Designing an antibody Fv against a prolamin-like protein

The target is a prolamin-like domain-containing protein from Brassiceae, or possibly one domain of it: MERKQIKAMFFILTMIMALVCHHQSEAISFVGRLKCVLDIRSVEGCVDAIKKATKGDSRGLDKQCCDAISGLTNDCLPIIFSGGPAIGLLVKAACTHKFDDVN

The starting binder is an antibody Fv: VH: QVQLVQSGAEVKKTGSSVKVSCKASGYDFDFYFMHWVRQAPGQALEWMGHFLVFFNLTKYNDKFKGRVTLTVDRSMSTAYMELSSLRSEDTAMYYCKTSFQTTDYWGQGTMVTVSS VL: DIVMTQSPDSLAVSLGERATINCKSSQSLYDKNQKKDLLTWYQQKPGQPPKLLIYWGPYRASGVPDRFSGSGSGTDFTLTISSLQAEDVAVYYCQNSVINNRTFGQGTKVEIK

Predicted starting complex, target first:
């Protein structure tokens, strides 16, 4: 690569990095919310199982769905669970009860 | 103010059953585990099982499997522990306890004495 | 089954001195989903129900004095009372919080020397 081209490429990469840093908090929030939803939707029947579980019916919570639920961060809970983070913690507890050795 | 109030002391014969009650107040009964723990005189604490009220789910210590039955009455905010086929070694103090993440509340204990 | 073994079985310590209680589990108590060791410490005084001291690693329960601390990870855990007080005379229990067998240790009796 010629010196001019190296300088131009470095300048462009620096501009891209500055732009990414400027929007990083918004991008992280959006990507984080999208990841929460995609992690659940990628497991067959897990959306329906979660809907039933928020009403106290844990029968649809299988191992694969519970693995996905157990991996949710606290920031995911109000996104995934209607009724807020308290219901999400209860559903995580149900998954632990059914499949894991966690209180 | 959270309170767990247990039923009174029991004296039982071997081969019978006992049912201990635990009435909860001062918190949302449905959203917490109810645990049962016993302690024979001079012995260690022993977890018997728990009830996750919101989902009507139970888990038992395998040592007691088949002899312990945990139930709840949600309208009365009351948990029950029934132990069947009593033996002399079941003589112990029986506690109900609620635990959810960072909160831990114990009943006063129910002494169950089993004699022949 | 997870076996919880405490040492020593009894301990005599002078007022104001350090008391150390060890607890060992037969398998790791680390939960990767909670990112915590599911170990709990209880204090029990005669004629009273147990009292929560330390939960899920080093966390003190509400109202527990700063002289109580929990440490360790995996299979090896320690309860420390940095300056023993007269009111600390009790039996101390570790417990794993694993659902299928929430085993208590055998207890450690702490007395004033």
């Amino acid at each position: 690569m010629e010196r001019k081209q190296i300088k131009a490429m470095f300048f462009i990469l620096t501009m891209i990095m500055a732009l990414v840093c400027h929007h990083q908090s918004e991008a992280i929030s959006f990507v984080g919310r999208l990841k929460c939803v995609l992690d659940i939707r990628s497991v067959e029947g897990c959306v329906d199982a979660i809907k039933k579980a928020t009403k106290g019916d844990s029968r649809g919570l299988d191992k694969q769905c519970c693995d996905a639920i157990s991996g949710l961060t606290n920031d995911c809970l109000p996104i995934i669970f209607s009724g807020g983070p308290a219901i999400g913690l209860l559903v995580k507890a149900a998954c632990t009860h059914k499949f894991d050795d966690v209180n | 103010q959270v309170q767990l109030v247990q039923s009174g002391a029991e004296v039982k014969k071997t081969g019978s059953s006992v049912k201990v009650s635990c009435k909860a107040s001062g918190y949302d009964f449905d959203f917490y585990f109810m645990h049962w723990v016993r302690q024979a005189p001079g012995q260690a604490l022993e977890w018997m099982g728990h009830f996750l009220v919101f989902f009507n789910l139970t888990k038992y210590n395998d040592k007691f499997k088949g002899r312990v039955t945990l139930t709840v009455d949600r309208s009365m905010s009351t948990a029950y522990m029934e132990l069947s086929s009593l033996r002399s070694e079941d003589t112990a103090m029986y506690y109900c306890k609620t635990s959810f993440q960072t909160t831990d509340y114990w009943g006063q204990g129910t002494m169950v004495t089993v004699s022949s | 089954d997870i076996v919880m073994t405490q040492s020593p079985d009894s301990l005599a310590v002078s007022l104001g001195e350090r008391a150390t209680i060890n607890c060992k589990s037969s398998q790791s108590l680390y939960d990767k989903n909670q990112k915590k060791d599911l170990l709990t410490w209880y204090q029990q005084k005669p004629g009273q129900p147990p009292k929560l001291l330390i939960y899920w690693g080093p966390y003190r329960a509400s109202g527990v004095p700063d002289r109580f601390s929990g440490s360790g990870s995996g299979t090896d855990f320690t309860l420390t009372i940095s300056s023993l007080q007269a009111e600390d005379v009790a039996v101390y229990y570790c417990q794993n919080s694993v659902i299928n067998n929430r085993t208590f240790g055998q207890g450690t009796k702490v007395e004033i020397k």

Binder residues are marked HC for the heavy chain and LC for the light, and are numbered sequentially along each chain. Unmarked residues belong to the target. Every structure and binding verdict here is computed, and none is measured.

The site is mostly helical. HC Phe54 and HC Phe55 lie between Leu90 and the stretch from Ala53 to Ser58, where a helix runs into a loop. Other nonpolar side chains follow the helical surface from Leu90 to His97, and HC His50 hydrogen-bonds to His97. Each step makes swaps in the current lead, the best design so far, and is judged against it.

1. What happens with HC Phe31Ile/LC Asp31Asn, when the phenylalanine rests on Leu90 and the aspartate has no steady contact? The variant is a poorer predicted binder. It cannot be placed reliably on the target, so its contacts are unknown. Isoleucine may fit Leu90 less well than the ring, though the lost charge could also matter.

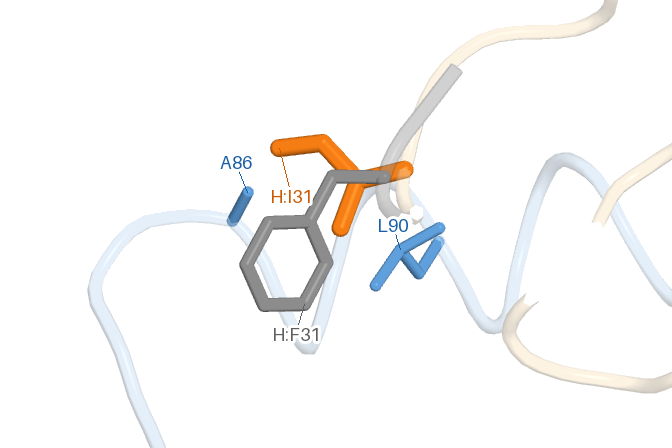
HC Phe31Ile is shown near Ala86 and Leu90, with the old side chain gray, the new one orange and target residues blue. The close-ups each come from a single predicted structure, whose polar contacts are dashed; the discussion ignores those that don't recur across predictions.

2. Can tyrosines replace two positive residues in HC Lys59Tyr/LC Arg102Tyr, given that the lysine only grazes His97 and the arginine has no regular partner on the target? The modelled interaction gets much weaker. No dependable pose emerges, and the sparse original contacts do not explain so large a loss.

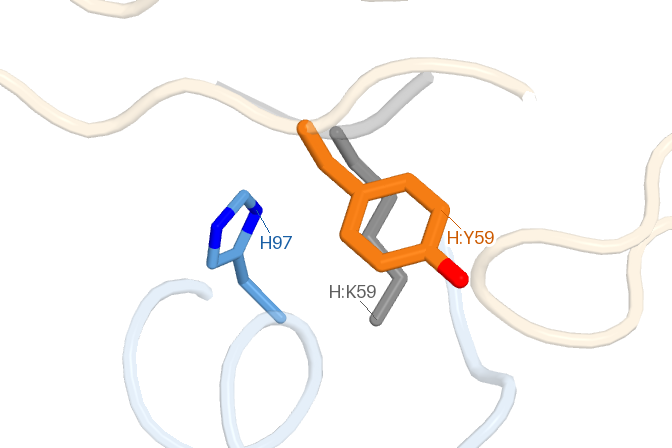
HC Lys59Tyr is shown beside His97, with the variant laid onto the earlier design's pose.

3. How does HC Phe54Val/LC Leu38Met fare, where the ring touches Thr54, Lys55, Gly56 and Leu90 and the leucine makes no lasting contact? It comes out behind in the prediction. Its placement is uncertain, but valine, though nonpolar, is probably too short to span the surface that the ring covers.

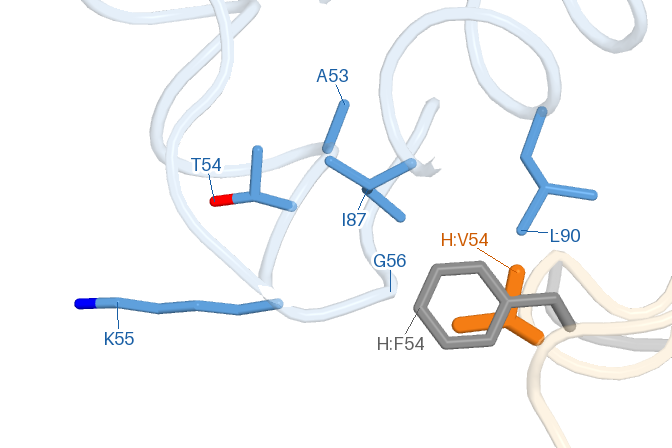
HC Phe54Val is shown among Ala53, Thr54, Lys55, Gly56, Ile87 and Leu90.

4. What of HC Phe31Val/HC Phe55Asn, with the first ring on Leu90 and the second among Ala53, Gly56, Ser58, Leu90, Val91 and Ala94? This is a far poorer predicted binder, with no trustworthy pose. A small polar amide plausibly suits the largely nonpolar hollow around HC position 55 badly, although the valine may share the blame.

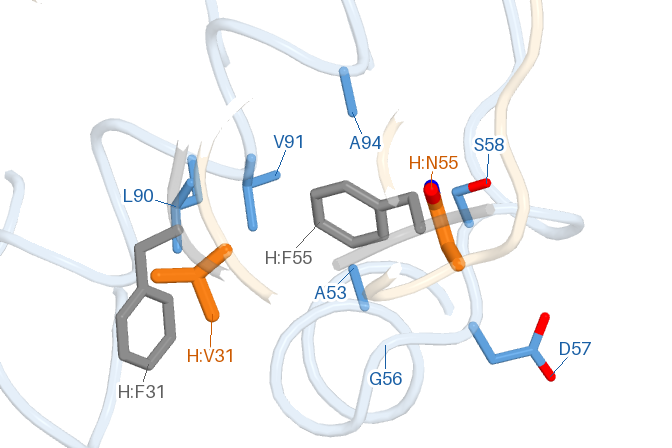
HC Phe31Val/HC Phe55Asn is overlaid on the earlier pose, near Ala53, Gly56, Leu90, Val91 and Ala94.

5. Where does HC Asp30Asn/HC Phe54Gly take us, replacing an aspartate without steady contacts and the ring between Gly56 and Leu90? It falls far behind in the prediction, and its position on the target is unresolved. Glycine removes the side chain and frees the backbone, so both packing and loop shape may suffer.

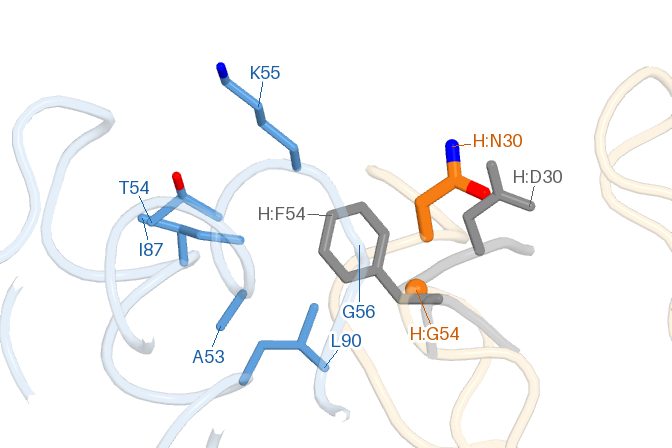
HC Asp30Asn/HC Phe54Gly is shown with Ala53 through Gly56, Ile87 and Leu90.

6. What if one ring goes and another arrives, in HC Phe54Gln/HC Leu57Tyr? The phenylalanine covers Thr54 through Gly56 and Leu90, while the leucine meets Ala94 and His97. The modelled interaction weakens sharply. Without a reliable structure, we can only infer that glutamine is too polar for its place or tyrosine too bulky.

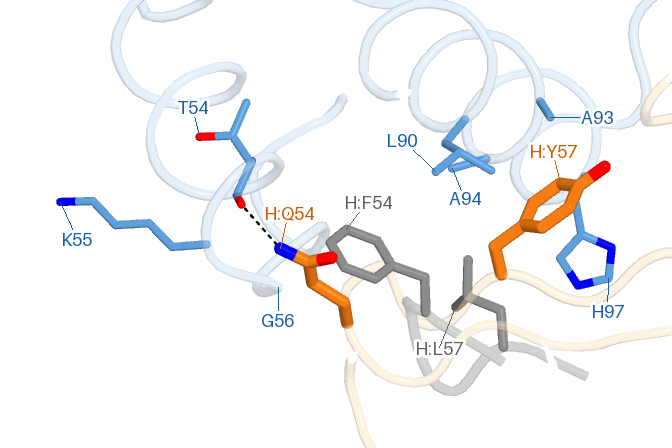
HC Phe54Gln/HC Leu57Tyr is shown with Thr54 through Gly56, Leu90, Ala93, Ala94 and His97.

7. How do the large side chains of HC Phe31Trp/HC Phe54Arg compare with two rings that both touch Leu90? They give a much poorer predicted binder, whose pose remains in doubt. Arginine would bring positive charge near Lys55 and a nonpolar patch, and tryptophan may crowd its neighbors.

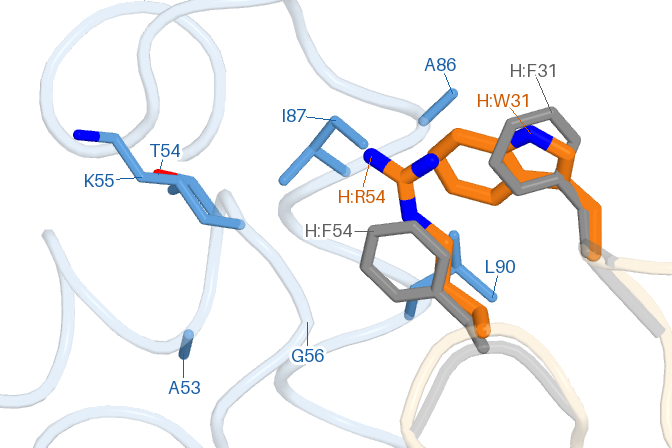
HC Phe31Trp/HC Phe54Arg is laid onto the earlier pose beside Thr54, Lys55, Ala86, Ile87 and Leu90.

8. What follows from HC Phe54Ser/LC Asn100Thr, which changes the ring over Thr54 through Gly56 and Leu90, along with an asparagine that brushes Asp101? The variant comes out far behind in the prediction, so the starting design remains the current lead. No clear pose is found, but serine likely offers too little nonpolar surface to stand in for phenylalanine.

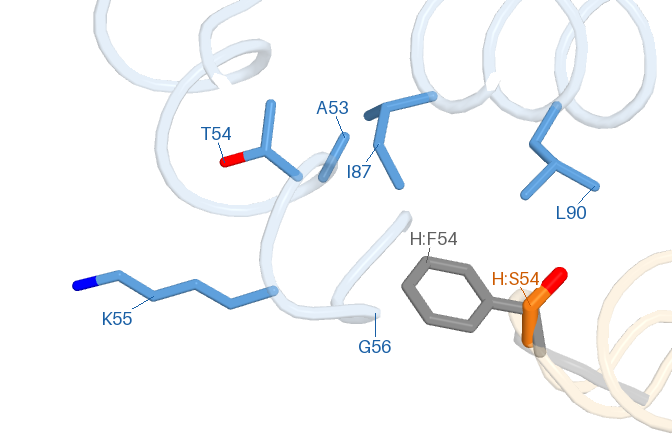
HC Phe54Ser is overlaid on the earlier pose with Ala53 through Gly56, Ile87 and Leu90.

9. What do you expect of HC Leu52Ile/LC Ala61Asp, where the leucine lies against Ala93 and Ala94 and the alanine has no steady contact? The modelled interaction gets much stronger, and both swaps enter the current lead. The pose shifts: HC Ile52 now sits against His97, HC His50 adds packing there, and HC Phe100 reaches Leu89 and Leu90. LC Asp61 stays out of steady contact. Isoleucine's branch near the backbone may therefore be what reseats the binder, though the paired swaps leave that unproven.

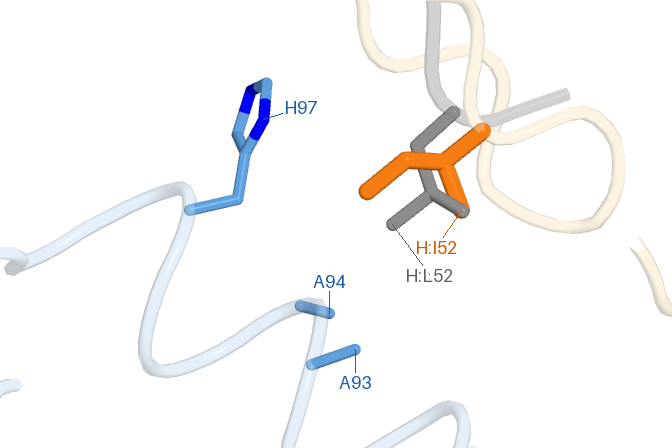
HC Leu52Ile is shown beside Ala93, Ala94 and His97.

10. How about HC Phe33Ile/LC Ile99Leu, with the ring on Ala93 and the light-chain isoleucine against Ala93, Thr96 and His97? This is a better predicted binder and becomes the current lead. HC Ile33 only skims Ala93, and LC Leu99 keeps the same partners. Elsewhere, HC Lys59 gains a hydrogen bond to the His97 backbone, LC Asn100 gains one to the Asp100 backbone, and LC Asn101 meets Val102. Together, the reshaped side chains may let these neighbors settle closer.

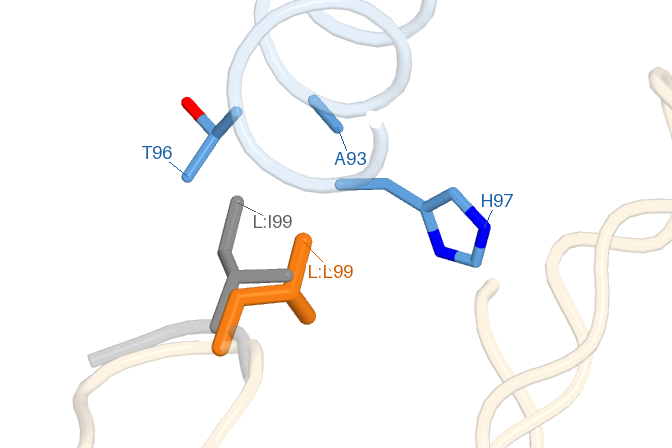
LC Ile99Leu is shown beside Ala93, Thr96 and His97.

11. What does HC Phe100Met/LC Asn100Glu do? The ring covers Leu89 and Leu90, and the asparagine hydrogen-bonds to the backbone of Thr96, His97 and Asp100. The result is a far poorer predicted binder. Methionine makes no steady contact, while glutamate loses the backbone bonds and lies against the negatively charged Asp100. The HC Lys59 hydrogen bond also goes, as does packing by HC His50 and LC Asn101. Charge repulsion probably compounds these losses.

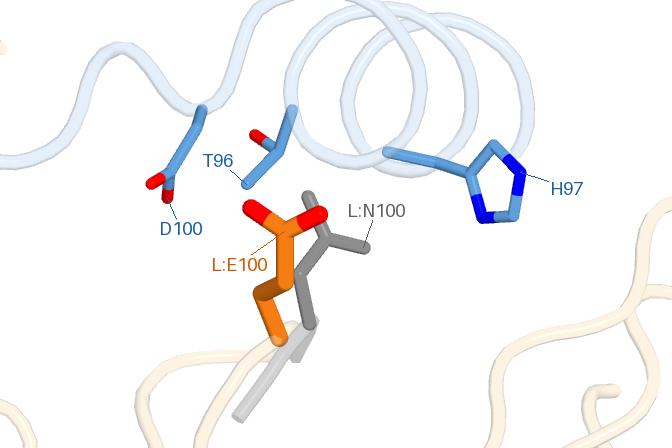
LC Asn100Glu is shown with Thr96, His97 and Asp100.

12. Which way does HC Phe55Tyr/LC Leu99Ile go? It adds a hydroxyl to the ring nestled between Ala53 and Val91, and reverts the leucine that touches Ala93, Thr96 and His97. The modelled interaction gets much weaker. Tyrosine keeps the ring's partners and hydrogen-bonds to the Ala53 backbone, while LC Ile99 loses His97. Burying the hydroxyl may cost more than its bond repays, or the loss at His97 may dominate.

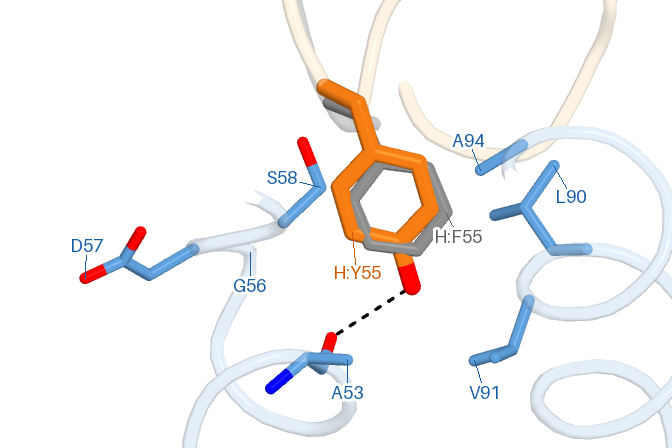
HC Phe55Tyr is shown among Ala53, Gly56, Asp57, Ser58, Leu90, Val91 and Ala94.

13. What comes of HC Phe54Gly/LC Asn100Val, now that the ring touches Ile87 as well as its original partners and the asparagine bonds to the backbone around His97? The design lands far behind in the prediction. Its geometry is uncertain, but glycine cannot supply the ring's packing and a valine side chain cannot hydrogen-bond, so two anchors are probably lost together.

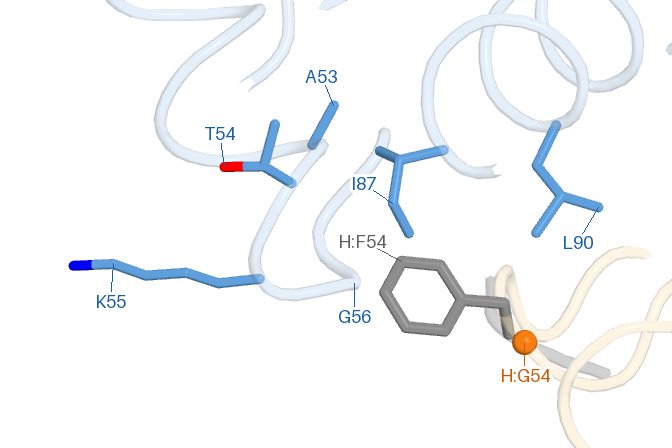
HC Phe54Gly is laid onto the earlier pose near Ala53 through Gly56, Ile87 and Leu90.

14. How does the interface take HC Phe54Ile/HC Phe100Asn, when the first ring spans Thr54 through Gly56, Ile87 and Leu90, and the second covers Leu89 and Leu90? The variant is a poorer predicted binder. Isoleucine merely brushes Gly56, Ile87 and Leu90, asparagine finds no steady partner, and LC Asn101 leaves Val102. Thinner nonpolar packing is the likely cause.

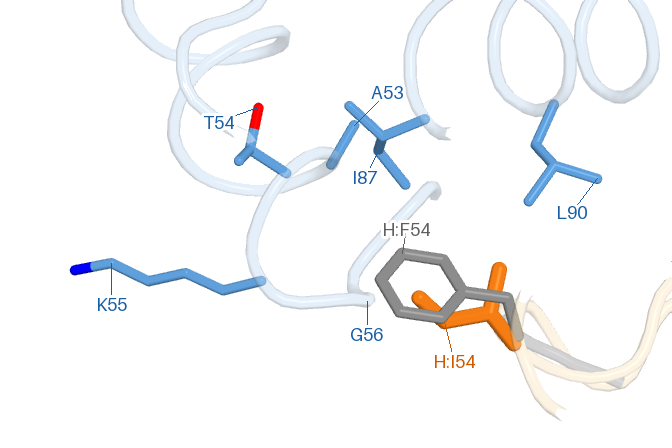
HC Phe54Ile is shown with Ala53 through Gly56, Ile87 and Leu90.

15. What about two leucines, HC Phe31Leu/HC Phe100Leu, for rings that touch Ile87 and Leu89 respectively and share Leu90? The pair comes out ahead in the prediction and joins the current lead. HC Leu31 contacts Ala86 and Leu90, while HC Leu100 keeps Leu89 and Leu90 and adds Ala86. Leucine's compact, forked end seems to fit this helical surface, although neither swap can be credited alone.

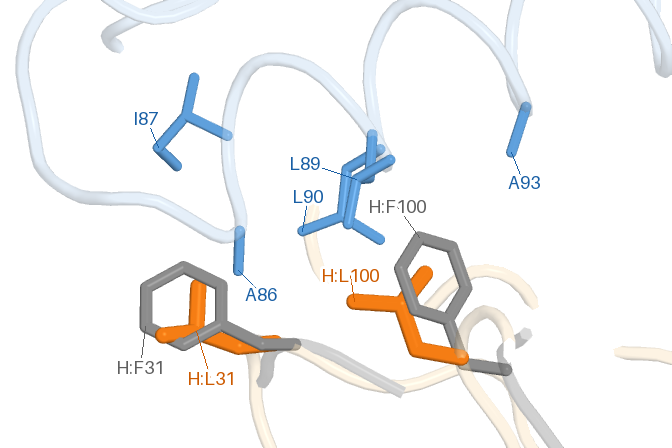
HC Phe31Leu/HC Phe100Leu is shown with Ala86, Ile87, Leu89, Leu90 and Ala93.

16. What is the effect of HC Leu57Ile/LC Asn100Arg, with the leucine against Ala94, His97 and Lys98 and the asparagine still bonded to the target's backbone? The modelled interaction becomes far weaker. Isoleucine loses Lys98, and arginine lies against Asp100 without the backbone bonds. HC Leu31 loses its packing and HC His50 its hydrogen bond, although HC Ile33 gains Leu90 and LC Asn33 gains a bond to the Ser70 backbone and contact with Gly71. A charge opposite to that of Asp100 is apparently no substitute for the amide's fit.

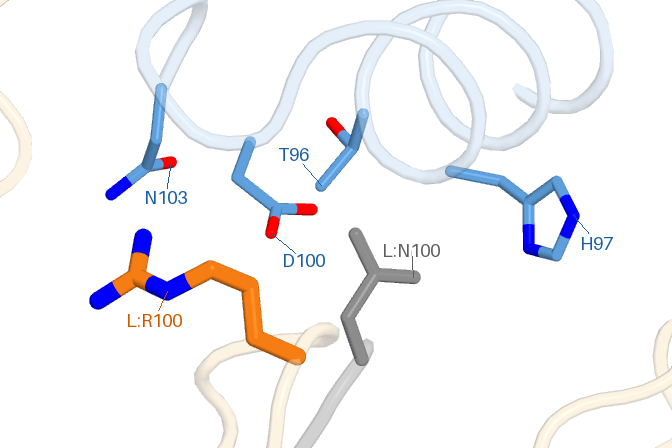
LC Asn100Arg is shown with Thr96, His97, Asp100 and Asn103.

17. Where does HC Ile52Leu/LC Asn33Ala stand, given that the isoleucine touches Ala93 and His97 and the asparagine touches Ser70? It comes out behind in the prediction. Leucine trades His97 for Ala94, which HC Leu57 then loses. Alanine only skims Ser70 through Thr73 and Lys92, while LC Gln34 gains a hydrogen bond to Asn74. As in step 9, isoleucine's contact with His97 looks useful, but a second swap again clouds the comparison.

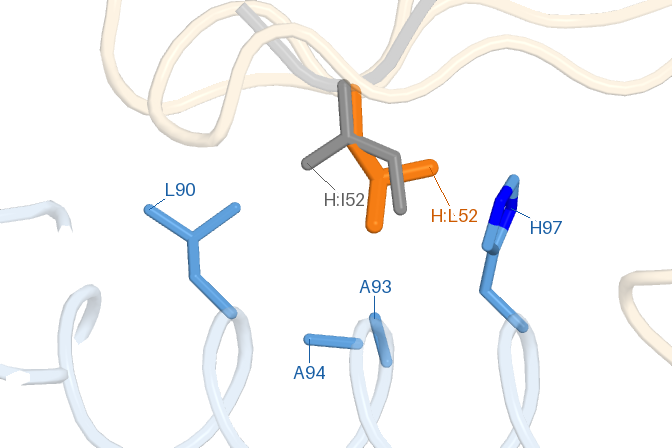
HC Ile52Leu is shown with Leu90, Ala93, Ala94 and His97.

The best design is that of step 15, a far better predicted binder than the start. It carries HC Phe31Leu/HC Phe33Ile/HC Leu52Ile/HC Phe100Leu/LC Ala61Asp/LC Ile99Leu, and its sequence is: VH: QVQLVQSGAEVKKTGSSVKVSCKASGYDFDLYIMHWVRQAPGQALEWMGHFIVFFNLTKYNDKFKGRVTLTVDRSMSTAYMELSSLRSEDTAMYYCKTSLQTTDYWGQGTMVTVSS VL: DIVMTQSPDSLAVSLGERATINCKSSQSLYDKNQKKDLLTWYQQKPGQPPKLLIYWGPYRDSGVPDRFSGSGSGTDFTLTISSLQAEDVAVYYCQNSVLNNRTFGQGTKVEIK

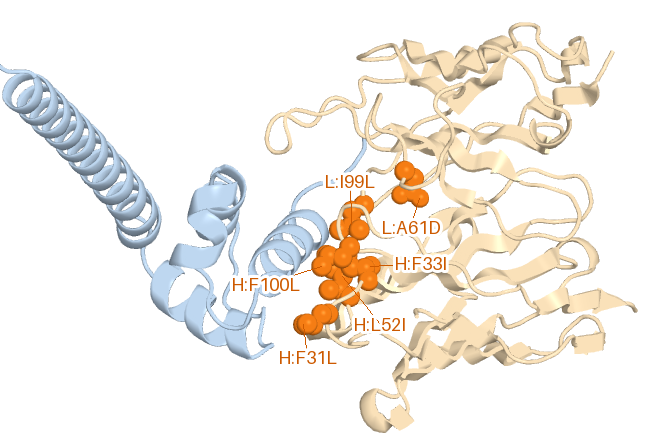
The final complex is shown with the target pale blue, the binder pale orange and the side chains that differ from the start as orange spheres.

So what does this target want? Because the swaps come in pairs, preferences at single positions are inferences. The predictions favor phenylalanines at HC 54 and HC 55, bridging the region around Gly56 and the helix around Leu90. Along that helix they favor branched nonpolar side chains: leucines at HC 31 and HC 100 near Ala86 and Leu90, then HC Ile52, HC Leu57 and LC Leu99 from Ala93 to Lys98. Around His97 they favor well-placed hydrogen bonds, from HC His50 and HC Lys59 to that residue and from LC Asn100 to the backbone of Thr96, His97 and Asp100.

The predictions argue against smaller, polar or charged replacements at HC 54, polar groups at HC 55, and methionine or asparagine at HC 100. They also disfavor trading the amide of LC Asn100 for valine or for either charge. A new hydrogen bond does not by itself make a better predicted binder when nearby packing is lost.